# Nanobody mutations at the interface with a bacterial DUF3820 protein

The target is a bacterial DUF3820 family protein: MLPDKQFLIDLAHTKMPYGKYKDRYLIDLPEYYVVWYHSKGFPKGKLGIMLEQVYELKLNGLEELIRNIKKQYPKKSIKKSFEN

Starting nanobody, numbered sequentially along its chain: EVQLVESGGGVVQPGGSLRLSCAASGFTIRFVPMYWYRQAAGIERELIASIGLLTLRSYVDSVKGRFTISRDNSENTMYLQMNSLRAEDTGLYYCTAFVLLGDSGGVDVFRDYWGQGTLVTVSS

Here is the predicted structure of the unmutated complex.
Amino acid sequence: MLPDKQFLIDLAHTKMPYGKYKDRYLIDLPEYYVVWYHSKGFPKGKLGIMLEQVYELKLNGLEELIRNIKKQYPKKSIKKSFEN
Amino acid sequence: EVQLVESGGGVVQPGGSLRLSCAASGFTIRFVPMYWYRQAAGIERELIASIGLLTLRSYVDSVKGRFTISRDNSENTMYLQMNSLRAEDTGLYYCTAFVLLGDSGGVDVFRDYWGQGTLVTVSS
């Protein structure tokens, strides 16, 4: 699947569906947790792609871009979770 | 002001190669999501390649393995290397960018910008 503008909007609104930080926005996950996923392998599918993006964003100090996207594109009738 | 200018289109035989350029001005392309679209006659505009904030690159299946998206931050230019071209690759190719810029209230907002396109014709 091609990442696009909608993918970034979806990432900004996605919450962790399980684990220690269930229901926390992906961009708000602690860095050590995302680094741990990087070391052991990200999950398959869209969640894994999003977590890999979060990993790179955090390491480059770019989280605020995603927070700006979330503010500009608030969740309305958009309620899609993407499977791969 | 933001501008995207495509170049590098032309006429090429099947199996040939072209390199498209998307020169940006008014913003720095580093960390900006950018895309290539194409539009063939009678068909809706199609997203064919994307380059994300950092290293993530993605392609539609029909161009995967033949096209390569890249950017050169020092030239402020995005590229699309097109190899093994086919007749069905004929079309108008656009670059786009999803750019964070300040608005009149001093608040940064994301906006979509589009180039005017460059024509690629694959024919014998």
């Amino acid at each position: 699947m091609l990442p696009d503008k909608q993918f970034l909007i979806d990432l900004a609104h996605t919450k962790m569906p399980y684990g220690k930080y269930k229901d926390r926005y992906l961009i708000d996950l602690p860095e050590y947790y995302v680094v741990w996923y990087h070391s052991k392998g990200f999950p398959k599918g869209k969640l894994g792609i999003m977590l890999e993006q979060v990993y790179e964003l955090k390491l480059n100090g770019l989280e605020e871009l995603i927070r700006n996207i979330k503010k500009q594109y608030p969740k309305k009738s958009i309620k899609k979770s993407f499977e791969n | 002001e933001v501008q995207l200018v495509e170049s590098g289109g032309g006429v090429v035989q099947p199996g040939g190669s072209l390199r498209l350029s998307c020169a940006a001005s008014g913003f720095t392309i580093r960390f900006v999501p950018m895309y290539w679209y194409r539009q063939a006659a009678g068909i809706e505009r199609e997203l064919i390649a994307s380059i994300g904030l950092l290293t993530l690159r993605s392609y539609v299946d029909s161009v995967k393995g033949r096209f390569t998206i890249s950017r050169d931050n020092s030239e402020n230019t995005m590229y699309l290397q097109m190899n093994s071209l086919r007749a069905e690759d004929t079309g108008l190719y656009y670059c786009t960018a999803f750019v964070l810029l300040g608005d009149s209230g001093g608040v940064d907002v994301f906006r979509d910008y589009w180039g005017q396109g460059t024509l690629v014709t694959v024919s014998s």

All structures, and all verdicts of stronger, weaker or unchanged binding, are computed rather than measured.

## The CDR loops and the target's helices and N-terminus

The nanobody mutations Phe31Asn in CDR1 and Asp108Ser in CDR3 leave the modelled interaction about the same. Asn31 rests against target Leu62 as the phenylalanine does, suggesting that this contact needs no aromatic ring. Ser108 only grazes target Asn68 and Gln72, while the aspartate has no steady partner. The starting design remains the parent sequence.

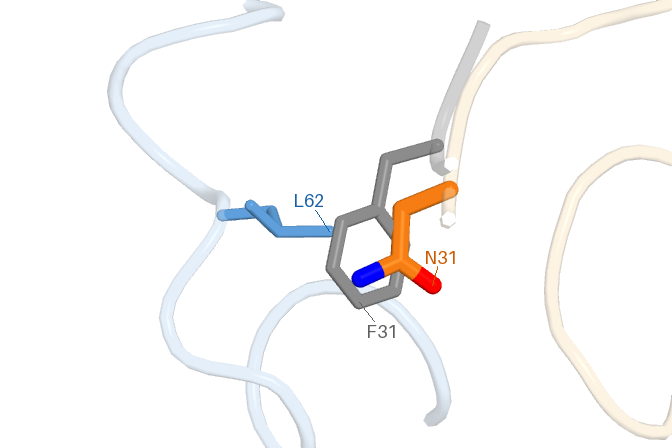
Phe31Asn beside target Leu62, with the old side chain in gray, the new one in orange and target residues in blue. The close-ups each come from a single predicted structure, whose polar contacts are dashed; the text counts only contacts that most of the models share.

With Ser58Leu in CDR2 and Phe98Tyr in CDR3, the modelled interaction gets weaker. In the parent sequence, Ser58 contacts target Leu2 and Pro3, and Phe98 lies against target Lys5, Ile69 and Tyr73. The variant cannot be placed reliably on the target, so no new contacts explain the loss.

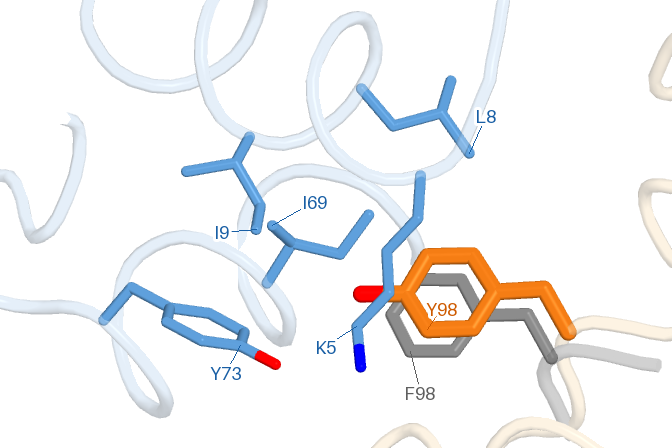
Phe98Tyr with target Lys5, Leu8, Ile9, Ile69 and Tyr73.

Ser58Met together with Val107Asn in CDR3 strengthens the modelled interaction. Met58 keeps the contact with target Pro3 but not Leu2, and binder position 107 has no steady partner before or after. Methionine may suit the nonpolar proline ring, but the contacts do not clearly explain the gain. Both mutations enter the parent sequence.

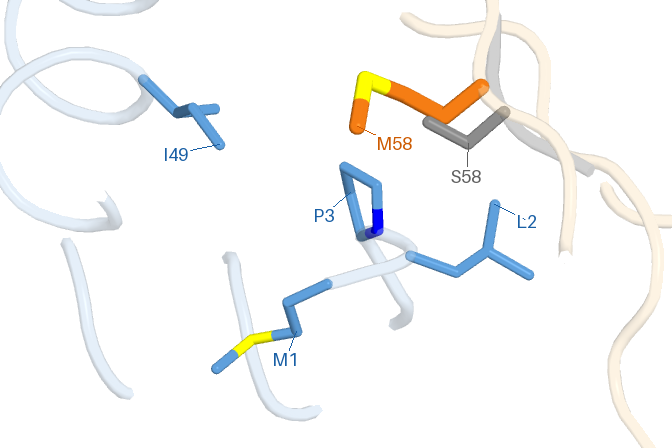
Ser58Met with target Met1, Leu2, Pro3 and Ile49.

The adjacent CDR2 mutations Leu53Phe and Leu54Val make the modelled interaction much stronger. Where Leu53 meets target Leu57, Phe53 also reaches target Leu8, Leu65 and Ile66, apparently filling a hydrophobic pocket among the helices. Val54 preserves the contacts with target Glu56 and Asn60, while binder Leu56 gains a contact with target Glu52 and a backbone hydrogen bond to Glu56. Both mutations are carried forward.

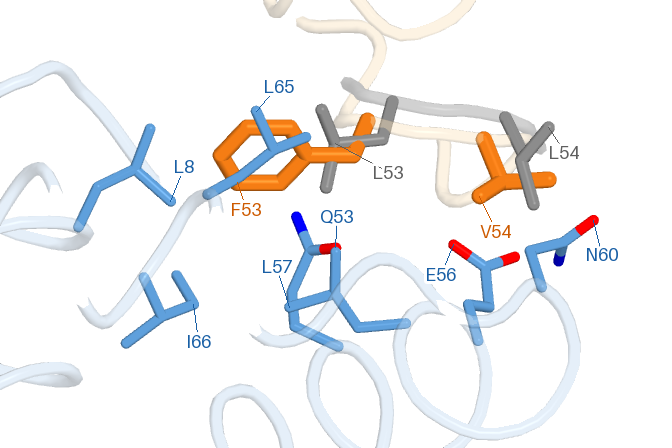
Leu53Phe and Leu54Val with target Leu8, Glu56, Leu57, Asn60, Leu65 and Ile66.

## CDR1 and its neighbours

The modelled interaction becomes much weaker with Pro33Ile in CDR1 and Tyr59Phe in CDR2. Ile33 still meets target Leu8, and Phe59, like the tyrosine, only brushes target Leu2. These contacts do not account for the loss, although proline's rigid backbone may help to shape CDR1.

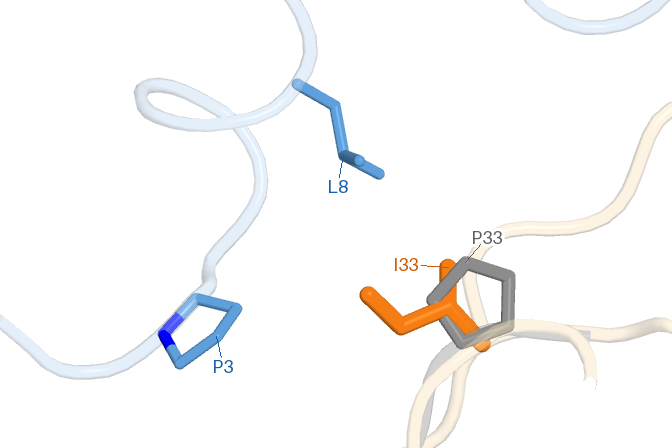
Pro33Ile with target Pro3 and Leu8.

Combining Phe31His with Arg57Thr in CDR2 makes little difference to the modelled interaction, and neither is retained. Histidine takes over the contact with target Leu62, again suggesting that a polar side chain can serve here. Binder position 57 has no steady target contact in either form.

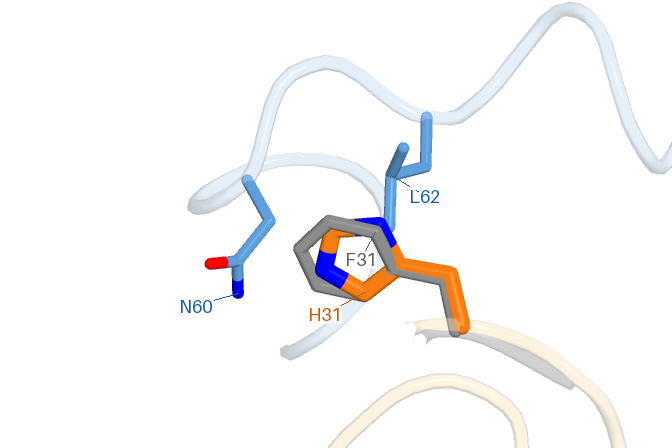
Phe31His with target Asn60 and Leu62.

A variant carrying Pro33Leu and the CDR3 mutation Phe110Tyr has a weaker modelled interaction. Leu33 reaches target Pro3 and Asp4 as well as Leu8. Tyr110 keeps the contacts with target Asn68, Ile69 and Gln72, but trades packing against Leu65 for a hydrogen bond to its backbone. Either the loss of proline or a hydroxyl on a nonpolar surface could outweigh the added contacts.

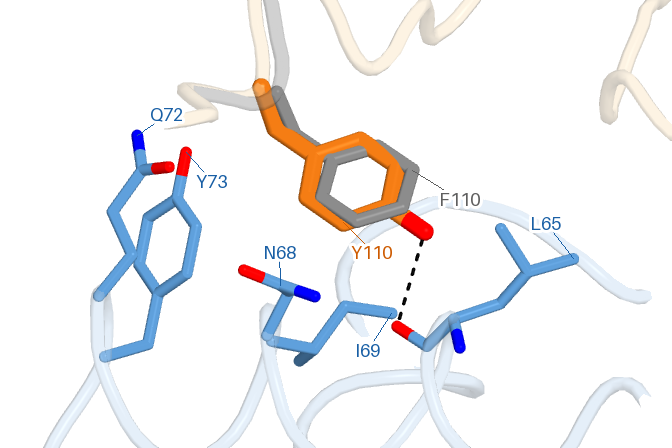
Phe110Tyr with target Leu65, Asn68, Ile69, Gln72 and Tyr73.

Tyr35Ile in CDR1 and Leu100Phe in CDR3 greatly weaken the modelled interaction. Ile35 retains the contact with target Asp4. Phe100 settles against target Leu65, Asn68 and Ile69, a surface the leucine only skims. However, binder Phe98 loses target Ile69 and Tyr73, and binder Phe110 shifts from target Leu65 to Tyr73, so the new ring may displace those already there.

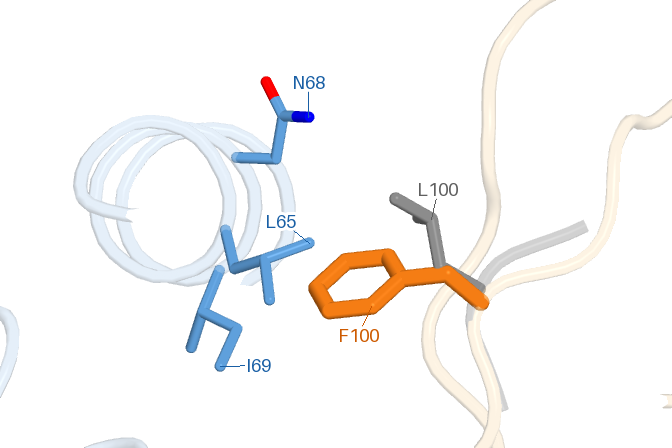
Leu100Phe with target Leu65, Asn68 and Ile69.

With Tyr35Asn and the CDR2 mutation Thr55Glu, the modelled interaction holds roughly level. Asn35 exchanges the tyrosine's packing against target Asp4 for marginal contacts with Pro3 and Asp4. Glu55 keeps the backbone hydrogen bond to target Glu56, but loses the side-chain bond and brings a like charge close. Both mutations appear tolerated, though the parent sequence stays as it is.

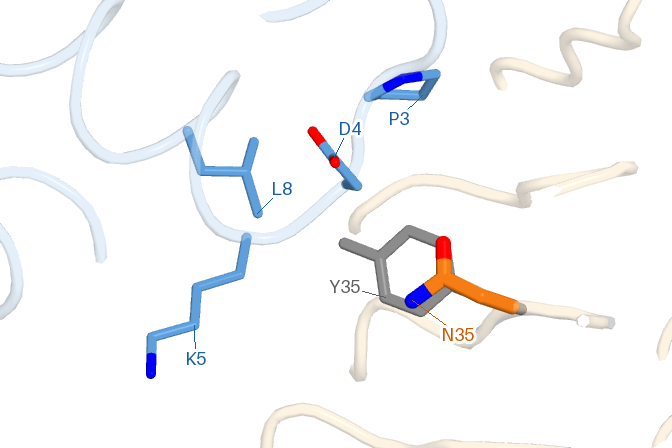
Tyr35Asn with target Pro3, Asp4, Lys5 and Leu8.

Pairing Phe31Ser with Asp112Trp in CDR3 gives a much weaker modelled interaction. Ser31 still contacts target Leu62. Trp112 lies against target Lys5 but cannot form the aspartate's salt bridge, and binder Leu56 loses its backbone hydrogen bond to target Glu56. The missing charge pair is a plausible cause, although the variant does not isolate it.

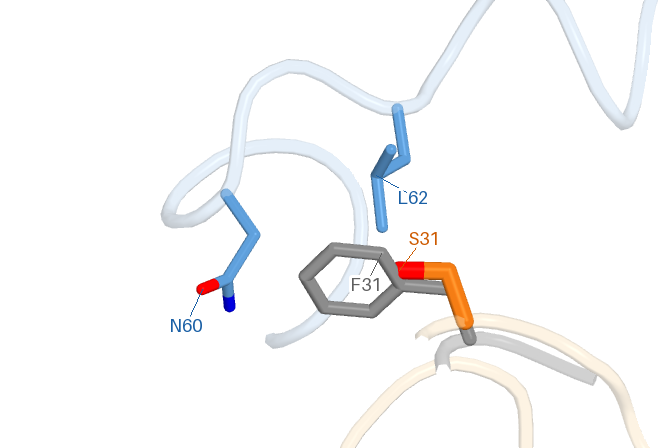
Phe31Ser with target Asn60 and Leu62.

## CDR2 along target Gln53 and Glu56

The modelled interaction gets stronger with Gly52Leu and Thr55Ser, both in CDR2. Gly52 hardly reaches target Gln53, whereas leucine contacts target Pro3, Phe7 and Gln53, probably filling space that glycine leaves empty. Ser55 preserves the backbone and side-chain hydrogen bonds to target Glu56, and binder Phe53 now reaches target Ile69. This variant becomes the parent sequence.

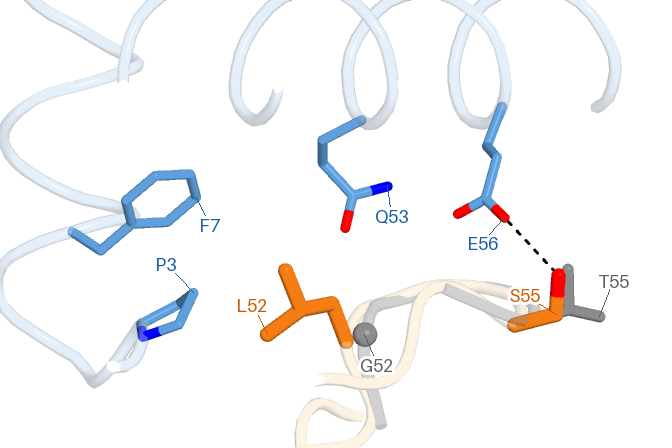
Gly52Leu and Thr55Ser with target Pro3, Phe7, Gln53 and Glu56.

Leu56Gly with the reversion Met58Ser weakens the modelled interaction. Glycine gives up the leucine's packing against target Glu52 and Gln53 and its backbone hydrogen bond to Glu56, while Ser58 still meets target Pro3. Binder Phe53 also loses its hold on target Gln53 and Ile69, which suggests a less firmly seated CDR2.

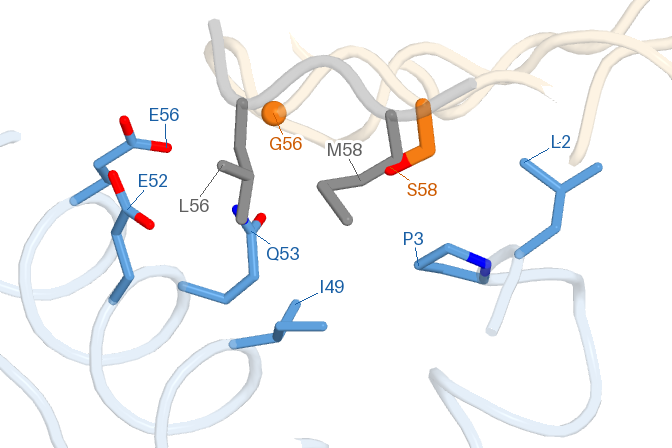
Leu56Gly and Met58Ser with target Pro3, Glu52, Gln53 and Glu56.

## The hydrophobic face and its edges

Pro33Asp and Phe110Met leave the modelled interaction much weaker. Asp33 puts a charge near nonpolar target Leu8 and makes only faint contact with it. Met110 keeps target Ile69 and the backbone hydrogen bond to Gln72, but no longer covers Leu65 or Asn68. Binder Phe53 also loses target Leu8 and Leu65, so poorer hydrophobic packing is a likely cause.

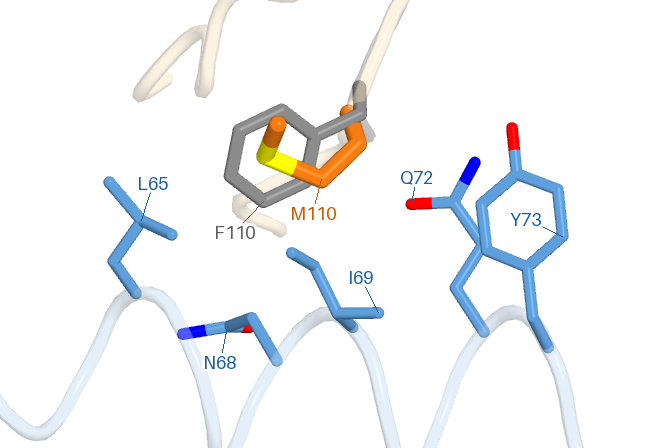
Phe110Met with target Leu65, Asn68, Ile69, Gln72 and Tyr73.

With Leu52Thr and Phe53Leu, the modelled interaction weakens sharply. Thr52 forms a hydrogen bond to target Gln53 but gives up Pro3 and Phe7. Leu53 retains only target Leu57 from the pocket that the ring occupies. The new polar bond seems a poor substitute for the lost nonpolar contact.

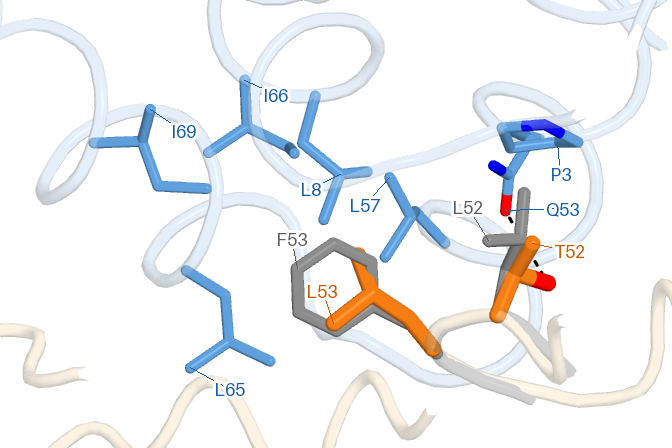
Phe53Leu and Leu52Thr with target Pro3, Leu8, Gln53, Leu57, Leu65, Ile66 and Ile69.

The variant with Phe31Gly and Ser55Arg shows a far weaker modelled interaction. Gly31 loses target Leu62, which asparagine, histidine and serine all reach. Arg55 forms no salt bridge with target Glu56 despite its opposite charge, and forfeits the serine's hydrogen bonds. Because the tolerated Glu55 keeps the backbone bond, backbone placement may matter more than charge here, though either mutation could be responsible.

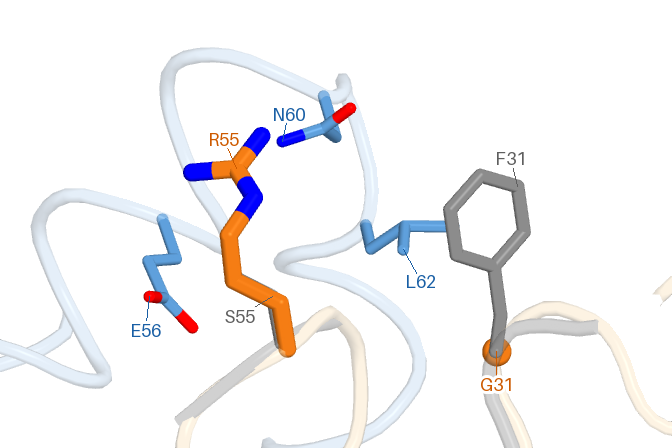
Phe31Gly and Ser55Arg with target Glu56, Asn60 and Leu62.

Tyr35His combined with Phe98Tyr makes the modelled interaction much weaker. His35 only skims target Pro3 and Asp4, and Tyr98 keeps target Lys5 and Leu8 but loses Ile69 and Tyr73. Asn35 is tolerated with similarly faint contacts, whereas both variants containing Tyr98 fare poorly. This hints that the added hydroxyl fits badly, although it is never tested alone.

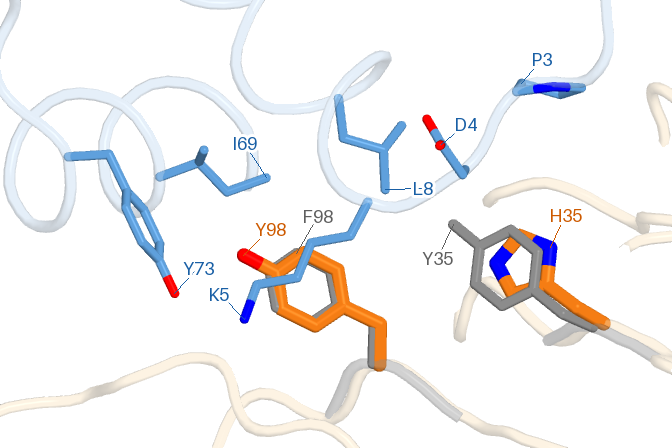
Phe98Tyr and Tyr35His with target Pro3, Asp4, Lys5, Leu8, Ile69 and Tyr73.

The reversions Phe53Leu and Met58Ser greatly weaken the modelled interaction. Leu53 contacts target Gln53 and Leu57 but falls short of Leu8, Leu65, Ile66 and Ile69, and binder Ser55 loses its hydrogen bonds to target Glu56. Ser58 still meets target Pro3. Removing the ring thus accompanies a large loss with either partner mutation, supporting a central role for binder Phe53.

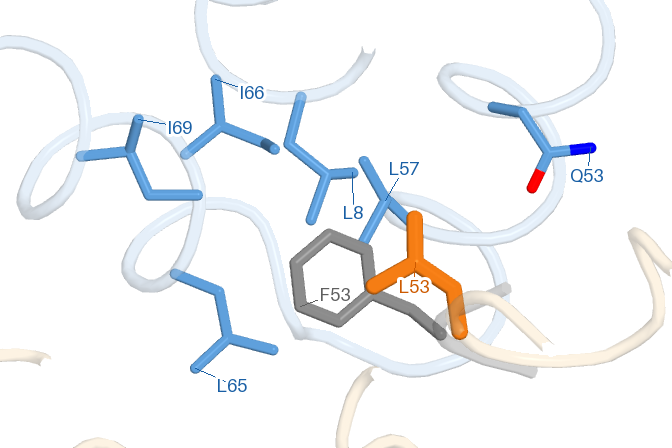
Phe53Leu with target Leu8, Gln53, Leu57, Leu65, Ile66 and Ile69.

In CDR3, Phe98Gln and Val109Glu yield a weaker modelled interaction. Gln98 keeps target Lys5 but loses Leu8, Ile69 and Tyr73. Glu109 makes fuller contact with target Gln72 than valine does, apparently without making up for the lost aromatic packing.

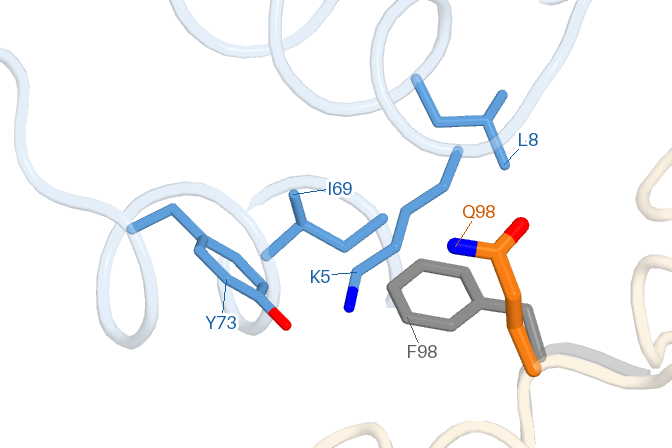
Phe98Gln with target Lys5, Leu8, Ile69 and Tyr73.

## The interface as a whole

The best design carries Gly52Leu, Leu53Phe, Leu54Val, Thr55Ser, Ser58Met and Val107Asn, and its modelled interaction is much stronger than that of the starting nanobody.

Its sequence is: EVQLVESGGGVVQPGGSLRLSCAASGFTIRFVPMYWYRQAAGIERELIASILFVSLRMYVDSVKGRFTISRDNSENTMYLQMNSLRAEDTGLYYCTAFVLLGDSGGNDVFRDYWGQGTLVTVSS

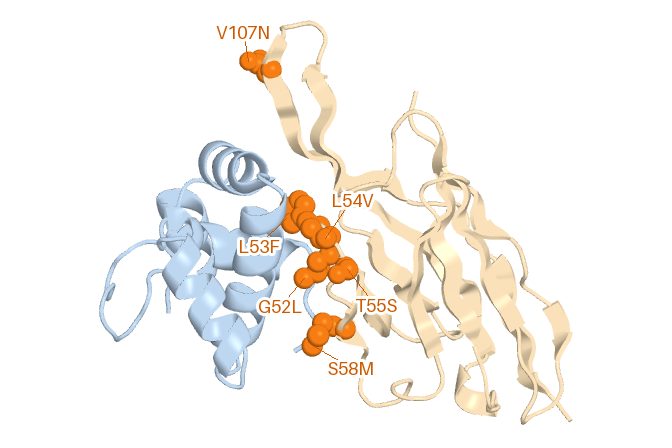
The final complex, with the target in pale blue, the binder in pale orange and side chains that differ from the start as orange spheres.

The predictions favor a hydrophobic CDR2, with Phe53 among target Leu8, Leu57, Leu65, Ile66 and Ile69, and Leu52 against target Pro3 and Phe7. Binder Leu56 and a small hydroxyl residue at position 55 add hydrogen bonds to target Glu56, and binder Met58 may help beside target Pro3. Elsewhere, they favor Phe98 and Phe110 around target Ile69, Pro33 against target Leu8, and Asp112 paired with target Lys5. Binder position 31 accepts asparagine or histidine, and position 35 accepts asparagine.

Because the mutations come in pairs, individual effects remain inferences. With that caution, the predictions argue against shrinking the binder's rings at 53, 98 and 110 or making the latter two more polar. They also disfavor replacing its Pro33 or Asp112, crowding CDR3 with a ring at 100, and introducing arginine at 55 or glycine at 31 or 56.